Tuning a two-helix minibinder against stress-induced-phosphoprotein 1

The target was stress-induced-phosphoprotein 1 from Strongyloidea, possibly a single domain of this co-chaperone. The site spanned several helices and the loop at the end of the chain, mixing greasy side chains with charged and polar ones.

Target sequence: MTGENCIKRDPKFVKGYIRKGAVLTAMREWTKAKRAYEDALTIDPSNVEAIEGLRNCFCSNDEDPEKARERALEDPEVQAILRDLGMRLLLEQMSQDPGAVREHLQNPDIAAKLLKLREAGIIQMR

Starting minibinder: SYRKELMRLMRRFSKKFNKAKRRMEKMIKKGKATKAEKTRLKVELDVAKEILDKIAKLLDKMN

Folding the sequences together gives this model.
């Protein structure tokens, strides 16, 4: 392995992540499956199989929402996000100018924080 | 207990934020927002922020 900085990767690496995602989906391990498909998209952002696999993970998550929240509250990363003053400031900024919703949701900082909360099961995927 | 209260607050945050999210998506799809829609979104976001403030304080007490 010559290095992780090589952006030209063997297409078989993408297929490996897709197969891993498919296996984890069949095992109903939705969080792990999602990560595998995201790894494939890091290498090939337009890969149709990875996009469809990720979409299926969002649509097919059948975990009890209460159990997901219970697990999330014990996760130090989730606790850090929930304590983050930045998230509360963003909600306040959105509230002060609610007509600018497109601009707020295009903010990469907001999008990243919302994505992490969705991944933890704190807010709904859809 | 702190854990029970935290779980209750988390459910409320999820509900209020998801409501605000659906409203934001609708406003974006329409390309315009009425005064009533802006007011409703403001209230929903204010409540979501208040709940998040309470969650943060409770997490600080548990540590």
């Amino acid at each position: 392995m010559t290095g992780e900085n090589c952006i030209k990767r063997d297409p078989k690496f993408v297929k490996g992540y897709i197969r891993k995602g498919a296996v984890l989906t069949a095992m109903r391990e939705w969080t792990k499956a999602k990560r595998a498909y995201e790894d494939a998209l890091t290498i090939d952002p337009s890969n149709v199989e990875a996009i469809e696999g990720l979409r299926n993970c969002f649509c097919s998550n059948d975990e009890d929402p209460e159990k997901a929240r219970e697990r999330a509250l014990e996760d130090p990363e989730v606790q850090a996000i929930l304590r983050d003053l930045g998230m509360r400031l963003l909600l306040e900024q959105m509230s002060q100018d609610p007509g600018a919703v497109r601009e707020h949701l295009q903010n990469p900082d907001i999008a990243a924080k919302l994505l992490k909360l969705r991944e933890a099961g704190i807010i709904q995927m859809r | 207990s702190y854990r029970k209260e935290l779980m209750r607050l988390m459910r409320r945050f999820s509900k209020k934020f998801n409501k605000a999210k659906r409203r934001m998506e609708k406003m974006i799809k329409k390309g315009k927002a009425t005064k009533a829609e802006k007011t409703r979104l403001k209230v929903e976001l204010d409540v979501a922020k208040e709940i998040l403030d309470k969650i943060a304080k409770l997490l600080d007490k548990m540590n």

All structures and binding changes here were computed, and none was checked by measurement. Each mutant was built from the best design so far, the incumbent, and compared with it. Changes always refer to binder residues.

M10L + A20→V + M24→L + K42→N, the first of these being M10→L, was predicted to weaken binding greatly and gave no reliable complex. In the first helix, M10 had rested against target R69, L73, L82 and I122, and M24 against M94, V101 and L105. Second-helix K42 had hydrogen-bonded to target S95, while A20 had no steady partner. No single culprit could be identified.

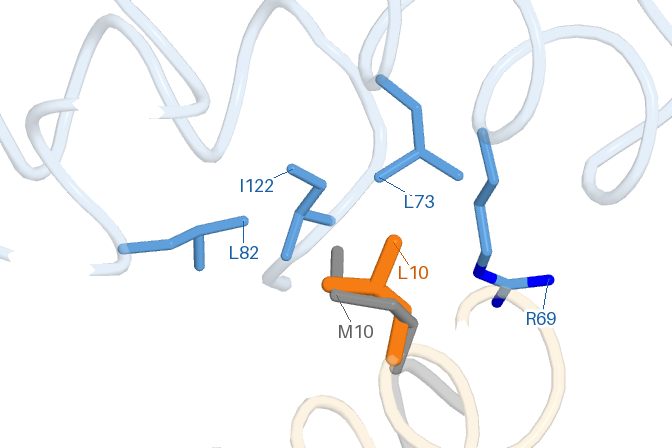
M10→L beside target R69, L73, L82 and I122, with the old side chain gray, the new one orange and target residues blue. Only one of the repeated predictions is pictured each time, with dashes for its possible hydrogen bonds; the text goes by what most predictions agree on, which may be fewer bonds.

M7→H + M10→Y had a strongly negative predicted effect, with no dependable pose. Both methionines had leaned on target R69 and L73, and stiff, more polar rings may have fitted there poorly.

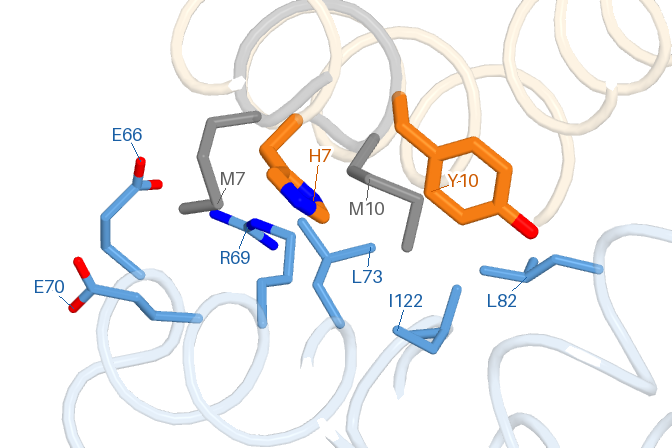
M7→H + M10→Y laid onto the incumbent's pose, near target E66, R69, L73 and I122.

N18→A + L52→M + A56→P + D60→E was predicted to bind far more weakly and left the pose uncertain. N18 had hydrogen-bonded to the backbone of target Q124, L52 had touched L82, M87 and R88, and D60 had paired with R83. Proline may also have disrupted the second helix.

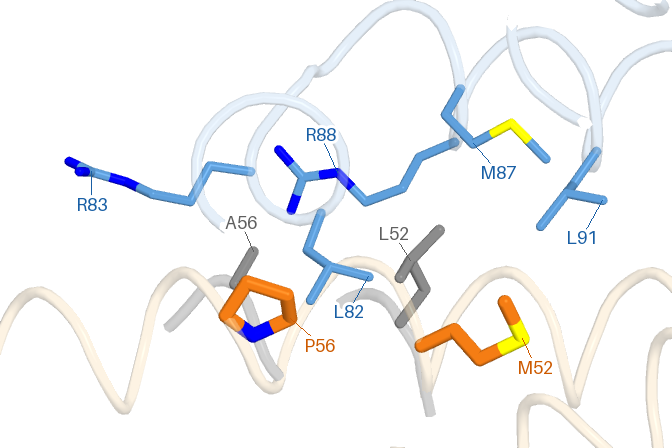
L52→M + A56→P overlaid on the incumbent's pose, near target L82, R83, M87 and R88.

M7→I + M10→I + I28→V + D46→M left predicted binding about the same. I10 kept the methionine's partners, but I7 lost target E66 and R69, V28 lost V101 and L105, and M46 gave up a hydrogen bond to S95. The contacts did not explain why these losses were tolerated.

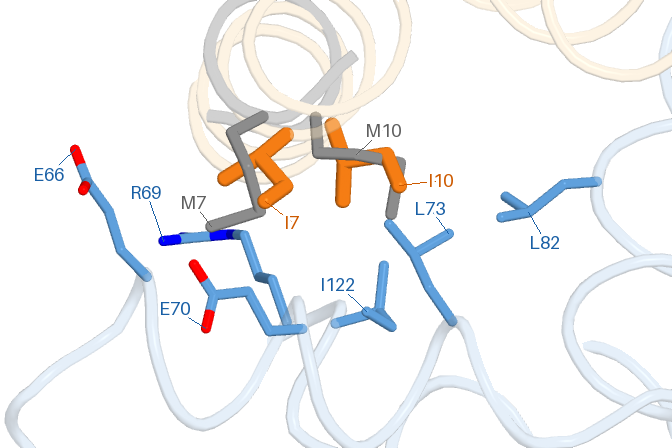
M7→I + M10→I beside target E66, R69, E70, L73 and I122.

R3→D + F13→V was predicted to impair binding severely, and no reliable pose emerged. R3 had formed salt bridges with target E70 and E74, which aspartate would probably repel. Valine also offered less surface where F13 had met target I122.

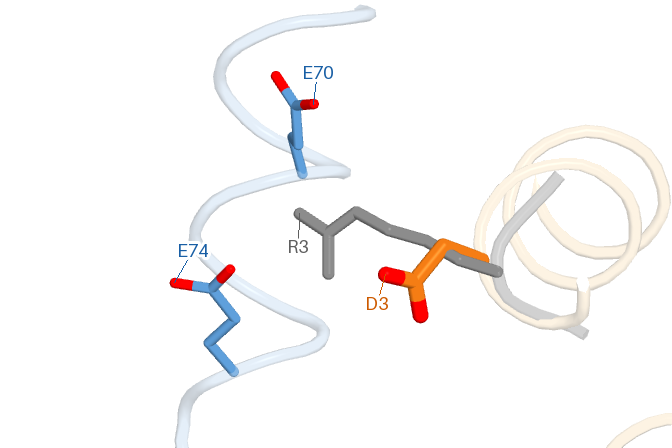
R3→D laid onto the incumbent's pose, near target E70 and E74.

M27→F + L41→M made little predicted difference. Position 27 traded target V101 for G99, and position 41 stayed against P98. Binder K38 lost its contacts, and K42 its hydrogen bond, at no clear cost.

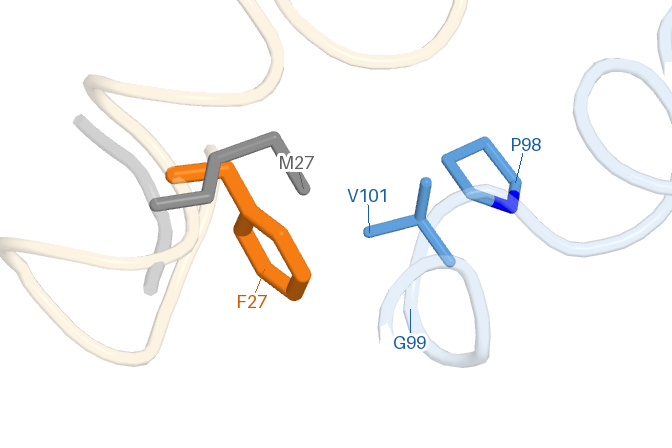
M27→F beside target P98, G99 and V101.

For I28→T + K42→Y + L52→I + D60→N, the predicted effect was strongly negative, with no trustworthy complex. Threonine brought polarity where I28 had met target V101 and L105, tyrosine added bulk by S95, and asparagine removed the charge facing R83. Any of the changes could have contributed.

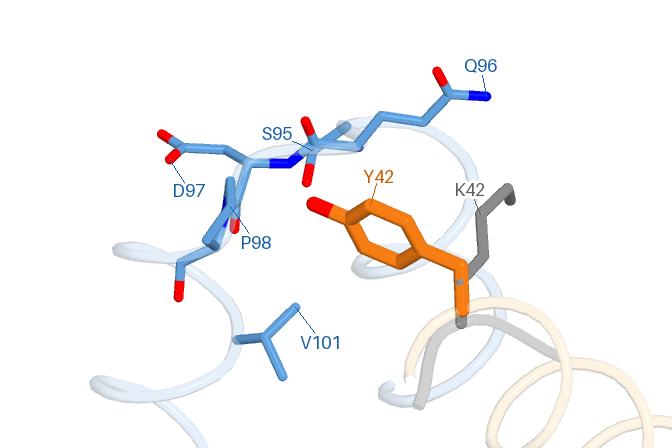
K42→Y beside target S95, Q96, D97 and P98.

I28→M + K42→S was predicted to strengthen binding and became the incumbent. M28 retained contact with target V101, R102 and L105, including the backbone hydrogen bond to R102. S42 hydrogen-bonded more extensively with target S95, suggesting that a small polar residue suited this close approach, though neither change was tried alone.

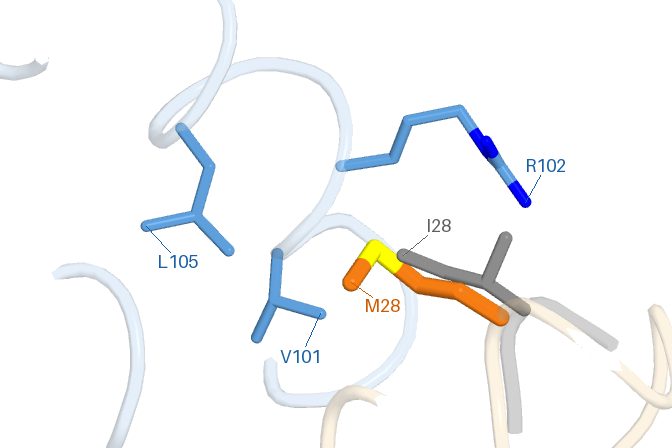
I28→M beside target V101, R102 and L105.

D46→K + L52→F was predicted to bind much more tightly, and both changes were carried forward. F52 met the same target residues as leucine, L82, M87, R88 and L91, but its broad ring plausibly filled that largely greasy patch better. K46 only grazed target S95, and hydrogen bonding there diminished, so packing seemed the likelier explanation.

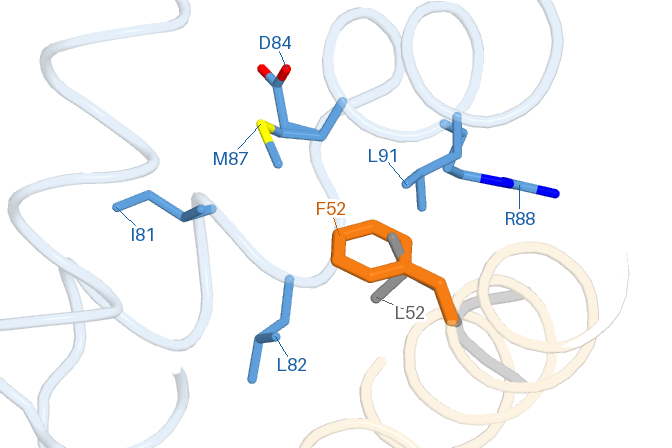
L52→F beside target L82, M87, R88 and L91.

S14→D + I55→V was predicted to weaken binding sharply. D14 gained a salt bridge with target R69 and a hydrogen bond to the backbone of Q124, but lost serine's bond to the backbone of I122. Binder F13 also left I122, while V55 still touched target L82. The new charge pair may not have repaid the disturbance along the loop.

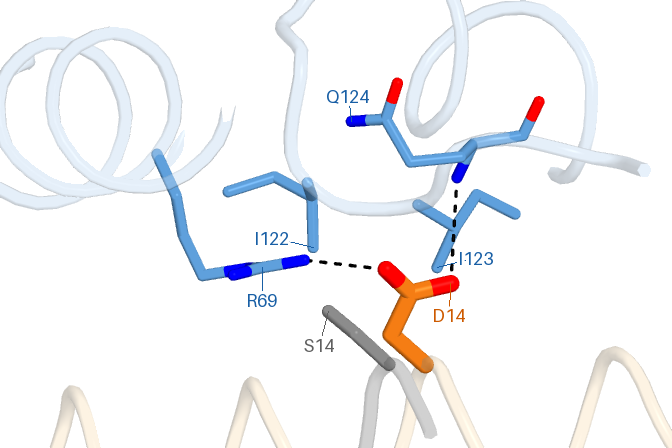
S14→D beside target R69, I122, I123 and Q124.

M24→F + A48→L had a large negative predicted effect and no dependable pose. M24 had sat against target M94 and V101, and A48 had just brushed L91. Enlarging both may have crowded the interface.

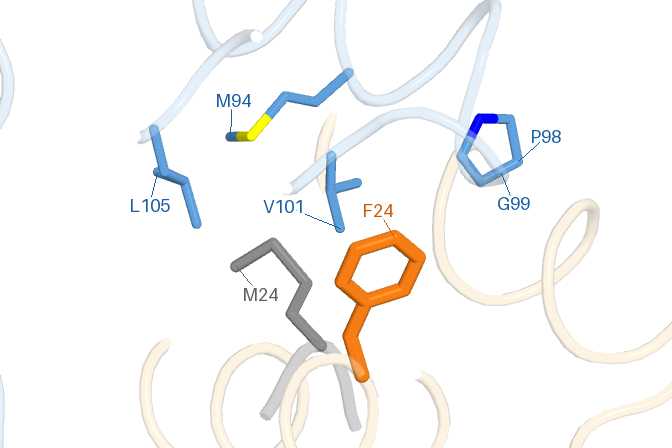
M24→F overlaid on the incumbent's pose, near target M94, V101 and L105.

K21→F + L45→A was predicted to impair binding heavily, leaving the complex unresolved. K21 had hydrogen-bonded to the backbone of target Q124 and M125, albeit near the like charge of R118. L45 had lain against target M94 and S95. The pair gave up those bonds and some greasy bulk.

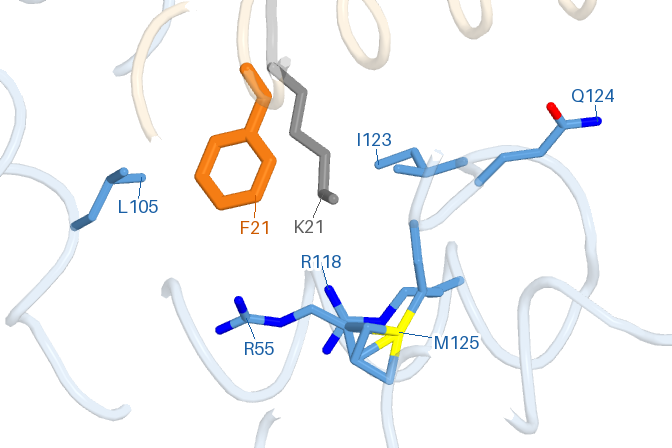
K21→F laid onto the incumbent's pose, near target L105, R118, Q124 and M125.

With E25→L + A56→I, the binder was predicted to bind far more weakly and had no reliable pose. E25 had only skimmed target M125, but A56 had sat against R88, where a branched side chain may have lacked room.

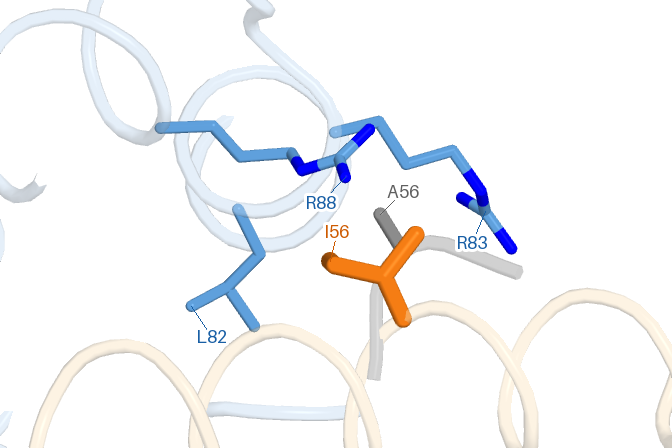
A56→I beside target L82, R83 and R88.

K21→F + M24→L + L45→A + K49→L was predicted to improve binding and became the incumbent. F21 settled against target L105, L114 and M125, removing the positive charge near R118. L24 and A45 kept their predecessors' partners, while L49 added target R88 to L91 and E92. Binder E25 gained a hydrogen bond to the backbone of target R126. Since K21→F + L45→A had fared badly on its own, its value apparently depended on one or both new leucines.

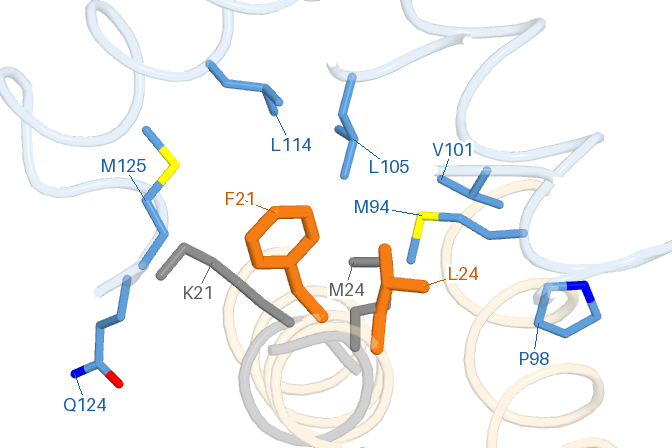
K21→F + M24→L beside target M94, V101, L105, L114 and M125.

Predicted binding was essentially unchanged by L6→S + R22→Q + S42→A + D60→V. S6 still touched target L73, but hydrogen bonds to Q124 and S95 and the salt bridge to R83 disappeared. A regained salt bridge between binder R3 and target E70 may have compensated.

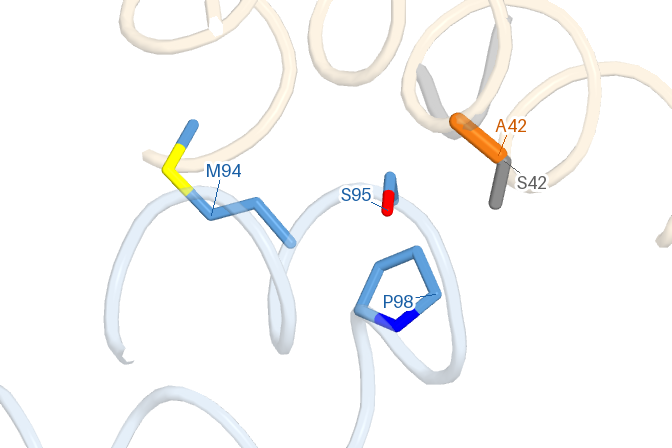
S42→A beside target M94, S95 and P98.

A45→L + K46→D + L49→K + F52→L was predicted to weaken binding greatly. Restoring these starting residues recovered hydrogen bonds to target S95, but position 49 lost R88, and binder F13, F21 and L24 lost target L91, L114 and M94, respectively. This suggested that nonpolar packing across both helices mattered more than those bonds.

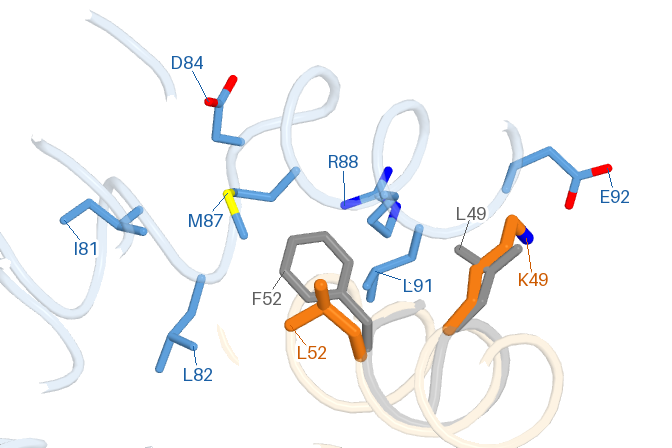
L49→K + F52→L beside target L82, M87, R88, L91 and E92.

The predicted effect of A20→G + R22→Y + M28→H + D60→L was strongly negative, with no trustworthy pose. Glycine may have loosened the first helix, and histidine may have suited target R102 and L105 less than methionine did. The side chains that had bonded to target Q124 and R83 were also replaced.

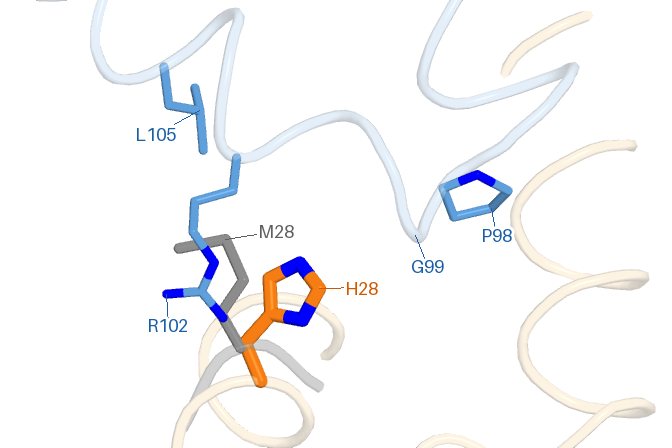
M28→H overlaid on the incumbent's pose, near target R102 and L105.

M10→F + R22→K was predicted to bind much more weakly. F10 kept target L73, L82 and I122 and added R69, but K22 lost the hydrogen bond to Q124, and binder E25 lost its hold on M125 and R126. Since the bond to Q124 had been dispensable earlier, the ring may have shifted the helix.

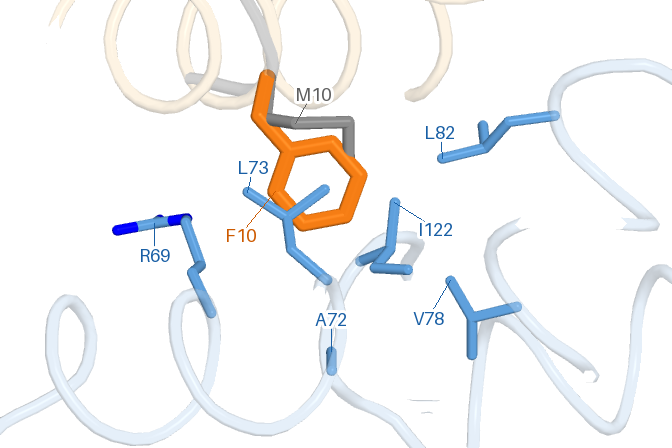
M10→F beside target R69, L73, L82 and I122.

S42→A + D60→F was predicted to impair binding severely and gave no reliable complex. S42 had hydrogen-bonded to the backbone of target S95, and D60 had paired with R83. Alanine had been tolerated alongside V60 and other changes, so suspicion fell on the bulky ring, though it was not isolated.

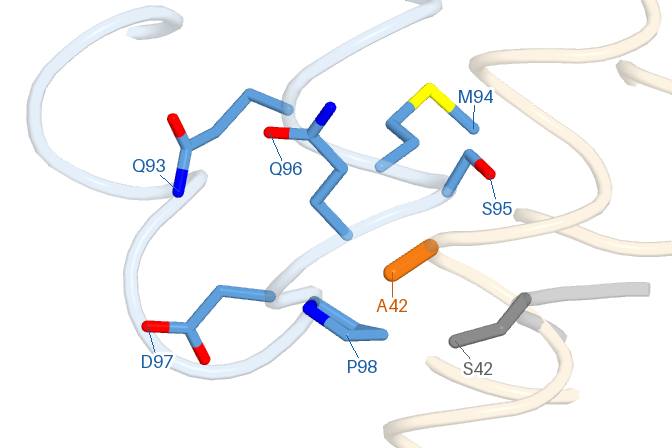
S42→A laid onto the incumbent's pose, near target M94, S95 and P98.

The best design carried K21→F + M24→L + I28→M + K42→S + L45→A + D46→K + K49→L + L52→F. It was predicted to bind far more tightly than the start, with a confidently modelled interface.

Final minibinder: SYRKELMRLMRRFSKKFNKAFRRLEKMMKKGKATKAEKTRLSVEAKVALEIFDKIAKLLDKMN

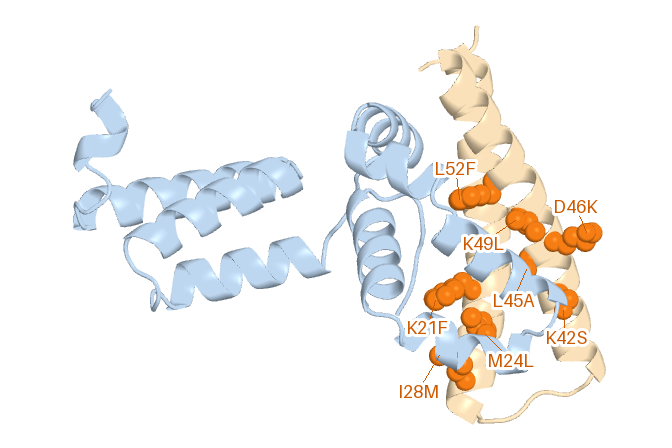
The final complex, with the target pale blue, the binder pale orange and side chains that differ from the start as orange spheres.

For this target, the predictions favored well-fitted nonpolar side chains on both helices. Binder F52 and L49 covered the target patch around L82, M87, R88 and L91. F21, L24 and M28 spanned target M94, V101, L105 and L114, with F21 and the small A45 favored only alongside L24 and L49. Position 10, facing target L73 and I122, appeared to prefer methionine or isoleucine, while F13 and F17 rested on L91 and the terminal loop.

Polar contacts completed the modelled interface: binder S14 and N18 bonded to that loop's backbone, and R11, D53 and D60 paired with target E66, R88 and R83, though the last pairing could be spared in one mutant. Position 42 seemed best kept small. The predictions argued against rings at binder positions 10, 24 and 60, aspartate at 3 or 14, and proline or added bulk at 56, although each of these warnings came from mutants with several changes.